# A minibinder against the Tdi1 C-terminal domain-containing protein

The starting design was a 66-residue minibinder that laid two helices against its target, the T6SS immunity protein Tdi1 C-terminal domain-containing protein from Gammaproteobacteria. All structures and binding effects described here were computed, and none was measured.

Target sequence: MKNKYCVVFNEPKPITELDLWPAQAGRFDLILGHSLFGDLFLMDSSNDQLALLYVMPPELNEMQFFGRQSFANDCLEHEIIREDVLCEEKVDKLEGVVGILEEGEVYIPEPYPFLGGDLKIESYSKGQLMAFLSIIGTLQLE

Starting binder: SKEEIEEKLAKAIAKVKRIKRAIRKFEKENPGDDSDEVEEKLEELKDIYRDLAEDVIDLKEALYNQ

The two are predicted to dock like this:
Amino acid sequence: MKNKYCVVFNEPKPITELDLWPAQAGRFDLILGHSLFGDLFLMDSSNDQLALLYVMPPELNEMQFFGRQSFANDCLEHEIIREDVLCEEKVDKLEGVVGILEEGEVYIPEPYPFLGGDLKIESYSKGQLMAFLSIIGTLQLE
Amino acid sequence: SKEEIEEKLAKAIAKVKRIKRAIRKFEKENPGDDSDEVEEKLEELKDIYRDLAEDVIDLKEALYNQ
């Protein structure tokens, strides 16, 4: 992991490794990494354009960054991304209250907001990204 | 076992799908109705949904801990 506030994969992963989520990703077929809250940074293999797929609730936002170099050097360093997507200040607080994430983990609000939960620091726990994405997919995308 | 968890999960998902359909049907049959009776029934159905959704959550978490 090159960044304290996100996971960057050594090699892009196909979106098809996830169940149900390829339909939400549009033409963006590769996963470059994810925030510590499980939102996905995607790339279109045909033109290297980047996108952000929010997962709760699902929303795909195309970005004007292109390629893995720009992802690492421009996108992840952009002040708005660091503040609003990586949520660096919130992550710092969560580390103090909930603890440091292990490999494959993300911070998860419990109960989920769509089940009546809130997003206060004390409402978070740690869990596996893959379980989290599968749960959201089943409950929100089907 | 993984197979047992997967079987229970399929049943739990089916229950969630059924309650979601019941909620959509109730809302469609009562458009714009904000009476206390309608609001109370809708909340009862949503409470059932939340309980069933928690079963799905627990089973998926158990599956990923296999």

The binder's second helix made most of the contacts. Its A53, V56, I57, K60 and Y64 followed a target helix presenting M130, A131, S134, I135, T138 and L139. Beside that helix, target loop residue L115 met binder Y49, R50 and A53, target Y112 met I57, and target E110 lay near the like-charged E61. From the binder's first helix, I13 rested on target T138, and K20 hydrogen-bonded to the target backbone at L139 and E142.

## K60Q

As a result of K60Q, much of the predicted affinity was lost, and the starting design remained the baseline. The lysine had lain along target S134, I135 and T138, hydrogen-bonding to the serine and threonine. The variant could not be placed reliably, but the shorter glutamine may have covered too little of this stretch.

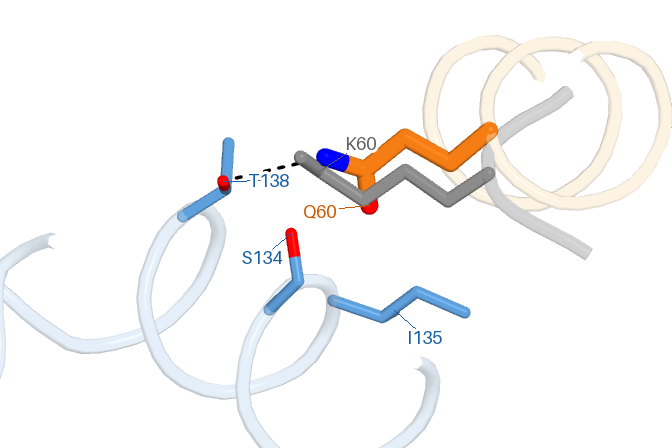
K60Q is shown beside target S134, I135 and T138, with the old side chain gray, the new one orange and target residues blue. These views use one predicted model apiece and draw its polar contacts as dashes; only those that persist from model to model count as bonds in the text.

## A53K

Judged against the baseline, A53K conferred greatly diminished predicted binding and was dropped. The alanine had nestled against target L115 and L139, and no dependable binding mode emerged with lysine. A long, charged side chain probably could not be accommodated against these leucines.

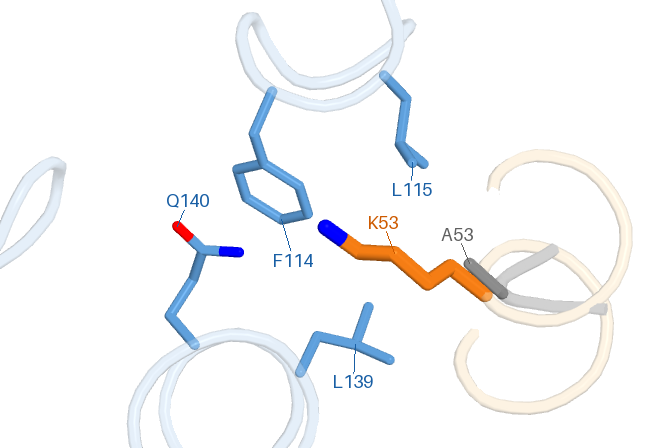
A53K is shown near target F114, L115, L139 and Q140, with the variant laid onto the earlier pose.

## V56H

V56H, when placed in the baseline, shifted computed binding sharply for the worse and was discarded. Valine had made a hydrophobic contact with target L139. The variant's position on the target was uncertain, though a polar ring would plausibly be a poor partner for that leucine.

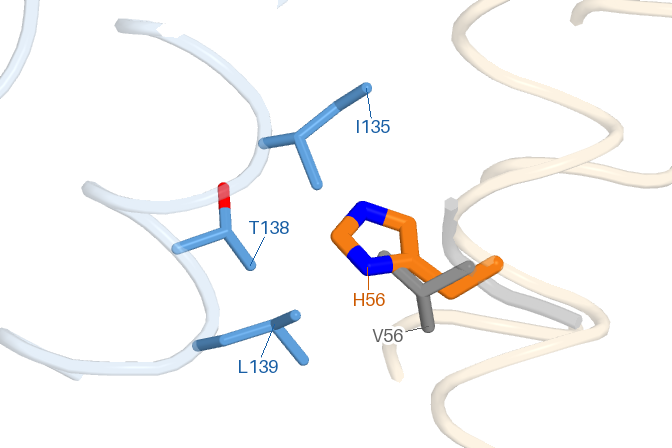
V56H is shown with target I135, T138 and L139.

## I13K

With I13K, predicted binding stayed about where it was, so isoleucine was retained. Lysine kept the contact with target T138 and added a salt bridge to target E142, while binder Y64 traded target S134 for Q128. The new ion pair may have only repaid the cost of drawing its charges away from water.

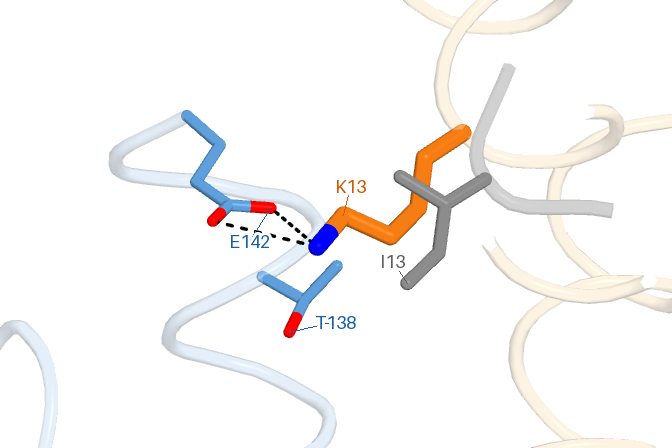
I13K is shown with target T138 and E142.

## I57V

Carrying I57V, the binder formed a weaker modelled interaction than the baseline, which stood. Isoleucine had spanned target Y112, I135 and L139, whereas valine, one carbon smaller, reached only I135. Bridging the target's loop and helix appeared to matter here.

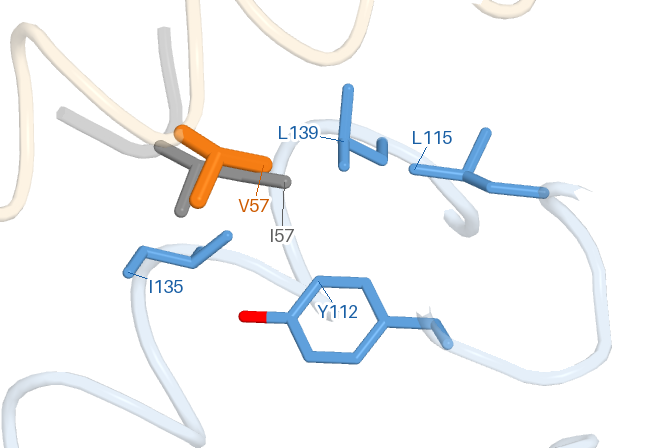
I57V is shown with target Y112, L115, I135 and L139.

## K20L

The K20L variant, built from the baseline, was predicted to be the weaker binder and was set aside. Leucine could not make lysine's hydrogen bonds to the target backbone at L139 and E142, and it only grazed L139. Binder Y49 gained a hydrogen bond to that residue's backbone, while Y64 lost target M130. The target's chain end probably suited a long polar side chain better.

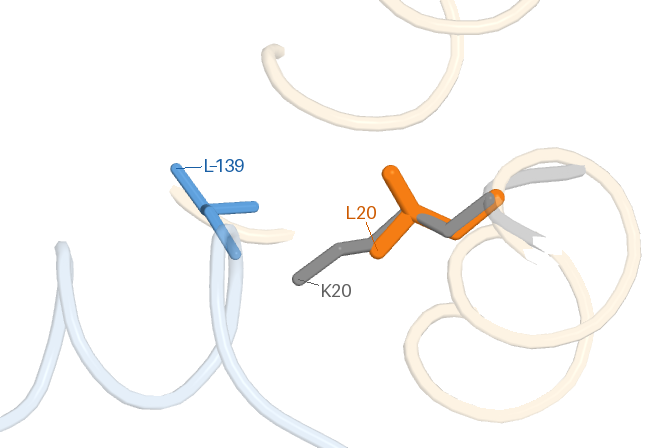
K20L is shown beside target L139, with the old binder laid onto the new pose.

## Y49W

As a result of Y49W, predicted affinity was gained, and this variant became the baseline. Tyrosine had leaned on target L115, whereas tryptophan met F114. Binder V16 also came against target L139, and A53 lost its contact with L115. The broad indole ring may have made a good partner for the loop's phenylalanine, although the added V16 contact could also have contributed.

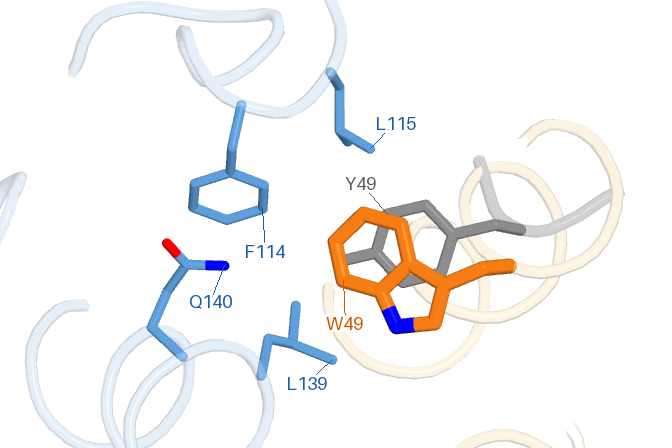
Y49W is shown with target F114, L115, L139 and Q140.

## I57Q

Judged against the Y49W baseline, I57Q conferred far poorer predicted binding and was rejected. Glutamine still touched target Y112 and I135 and added a hydrogen bond to E110, but both it and binder V16 lost target L139. Elsewhere, binder K17 reached target E142, and W49 and A53 reached L115. These additions apparently could not offset a polar amide in a hydrophobic site and the reduced packing around L139.

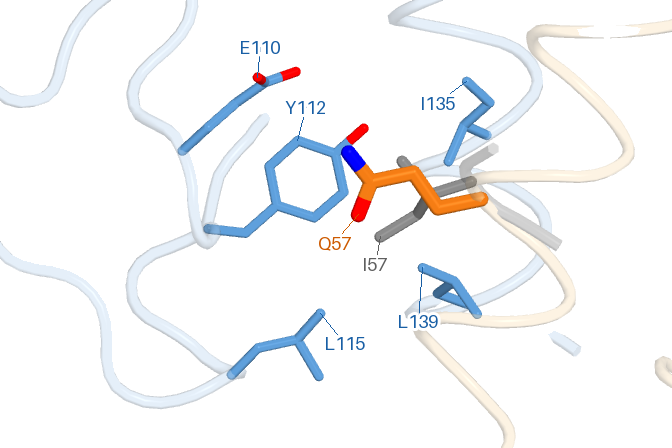
I57Q is shown with target E110, Y112, L115, I135 and L139.

## I57F

Placed in the baseline, I57F shifted modelled binding steeply downward, so isoleucine stayed. No trustworthy bound arrangement was found. Phenylalanine preserved the hydrophobic character, which suggested that its rigid ring was the wrong size or shape for the space among target Y112, I135 and L139.

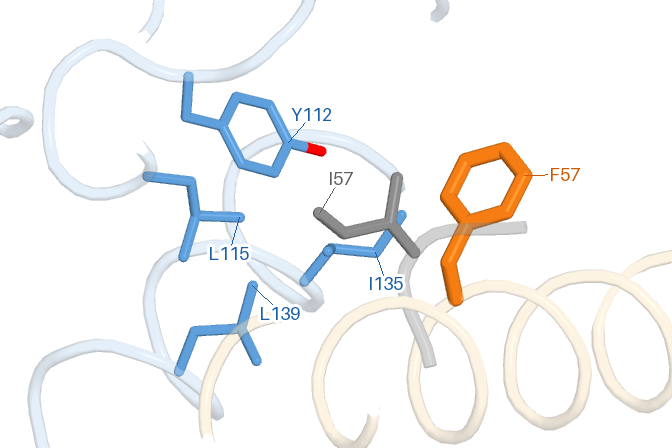
I57F is shown with target Y112, L115, I135 and L139.

## K60Y

With K60Y, predicted binding went up, and the mutation joined Y49W in the baseline. Like lysine, tyrosine lay across target S134, I135 and T138, keeping the hydrogen bond to T138 but not the one to S134. Binder K20 also lost its bond to the target E142 backbone, and Y64 its contact with S134. The contacts alone did not explain the gain, though the ring may have offered the helix a broader, less flexible surface.

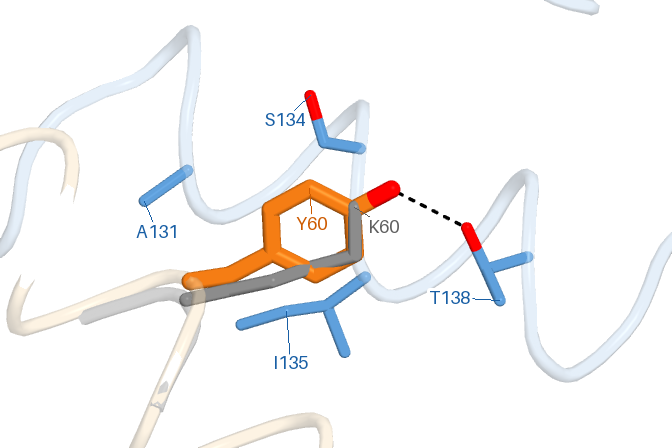
K60Y is shown with target A131, S134, I135 and T138.

## I13V

Carrying I13V, the binder formed a predicted interaction that roughly matched the baseline's, and the mutation was not adopted. Valine touched target T138 just as isoleucine and lysine had, suggesting that this position demanded little beyond that contact.

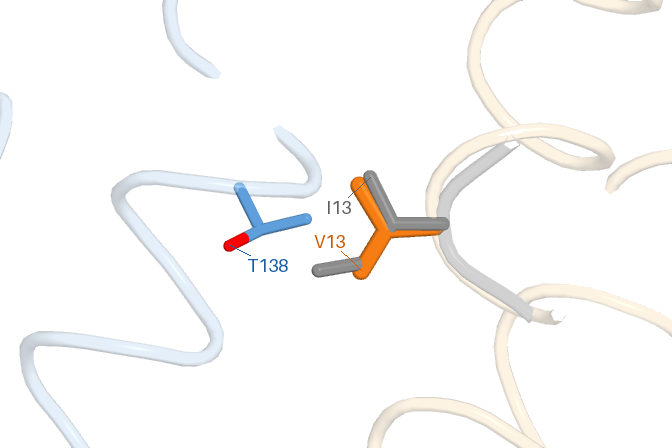
I13V is shown with target T138.

## Y60L

Built from the baseline, the Y60L variant was computed to be by far the weaker binder, and tyrosine was kept. The binder sat differently, with leucine against target Y112, L115 and I135, and without the position's contacts to S134 and T138. Given the glutamine result, holding this part of the target helix seemed to take both reach and a hydrogen-bonding group.

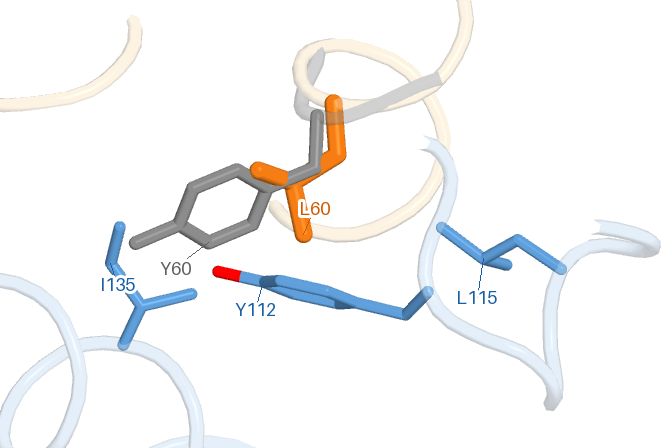
Y60L is shown with target Y112, L115 and I135, the old binder laid onto the new pose.

## K20R

As a result of K20R, predicted affinity was neither appreciably gained nor lost, and lysine remained. In this baseline it only brushed target L139, L141 and E142, and arginine brushed L139 alone. Exchanging long cationic side chains at so loose a contact presumably mattered little.

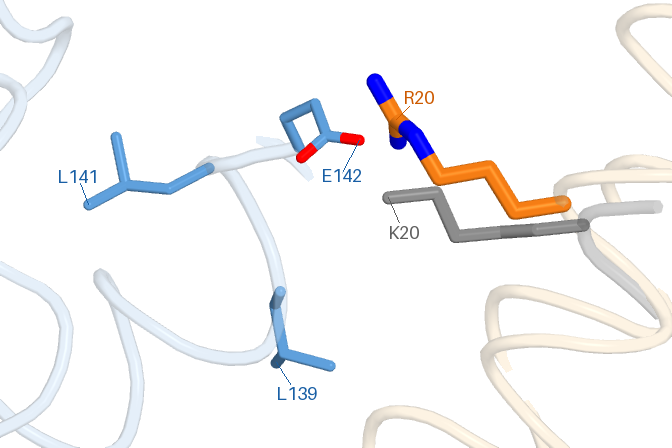
K20R is shown with target L139, L141 and E142.

## V56F

Judged against the baseline, V56F conferred diminished predicted binding and was not kept. The ring extended valine's contact with target L139 to I135 and T138. Binder K20 gained contact with target L141 and hydrogen bonds to the backbone of T138 and Q140. However, binder I13 and Y60 both lost their packing against T138, and Y60 its hydrogen bond, so the ring probably displaced more valuable interactions.

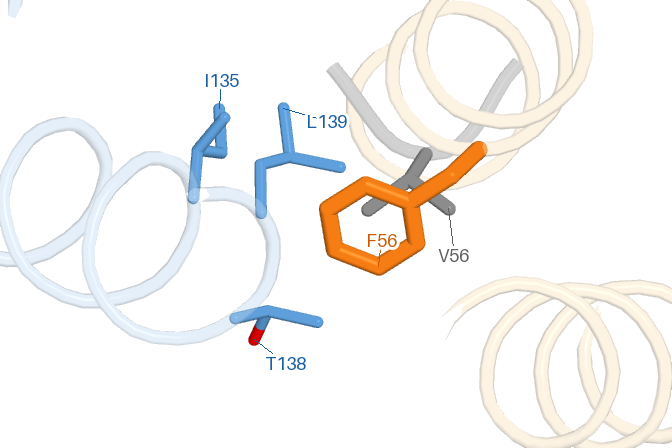
V56F is shown with target I135, T138 and L139.

## V56L

V56L, when placed in the baseline, left expected binding about where it was, so valine stayed. Leucine touched target T138 as well as L139. Binder V16 also reached T138, and K20 bonded to the target backbone at T138 and Q140. In exchange, binder I57 lost L139 and Y60 stopped packing against T138. Y60's hydrogen bond survived, which may partly explain why leucine was tolerated better than phenylalanine.

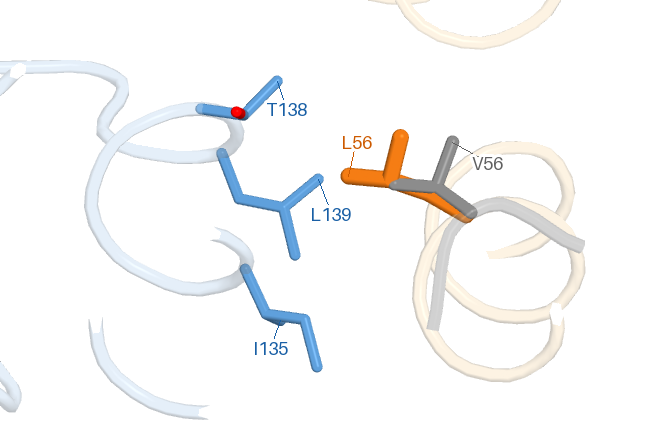
V56L is shown with target I135, T138 and L139.

## E61Y

With E61Y, predicted binding went down steeply, and glutamate was retained. Tyrosine replaced the like-charge pairing with target E110 by a hydrogen bond, and binder K20 gained bonds to the target backbone at T138 and L141. These seemingly favorable contacts left the loss unexplained.

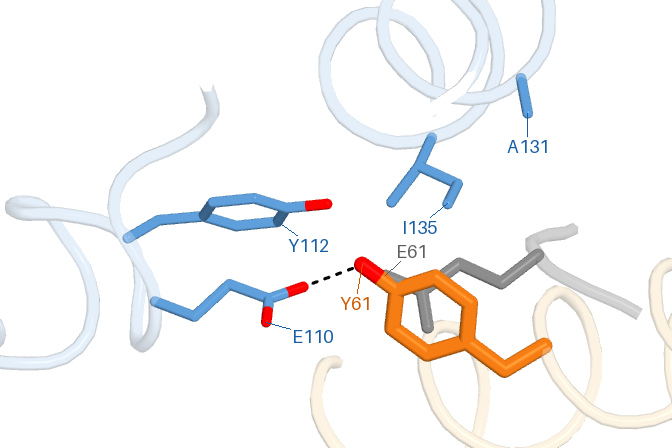
E61Y is shown with target E110, Y112, A131 and I135.

## The final design: Y49W+K60Y

The best design was Y49W+K60Y, which had a confidently modelled interface and was predicted to bind far better than the start.

Final binder: SKEEIEEKLAKAIAKVKRIKRAIRKFEKENPGDDSDEVEEKLEELKDIWRDLAEDVIDLYEALYNQ

In the final model, binder W49 touched target F114 and L139, and I57 contacted both of these along with Y112 and I135. Binder R24 hydrogen-bonded to the target E142 backbone, while Y64 covered target Q128, M130 and A131.

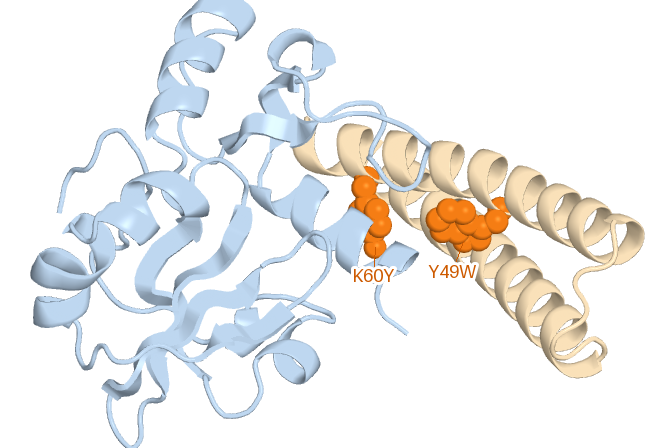
The whole final complex is shown with the target pale blue, the binder pale orange and the side chains that differ from the start as orange spheres.

## What this target wants from a binder

The predictions favored closely fitted hydrophobic packing over target I135 and L139 and the neighboring loop residues Y112, F114 and L115. On the binder, that meant tryptophan at 49, a small alanine at 53, valine or leucine at 56 and isoleucine at 57. Position 60 favored a long side chain able to lie along the target helix and hydrogen-bond to T138, with tyrosine the best of those tried. Position 13 was permissive, while 20 suited lysine or arginine.

The predictions argued against charged or polar replacements at binder positions 53, 56 and 57, aromatic bulk at 56 or 57, shorter side chains at 57 or 60, and leucine at 20. They also favored glutamate over tyrosine at 61, despite the nearby target E110. Preserving the hydrophobic fit and the hold of position 60 on target T138 was a better guide to predicted binding than adding hydrogen bonds or salt bridges.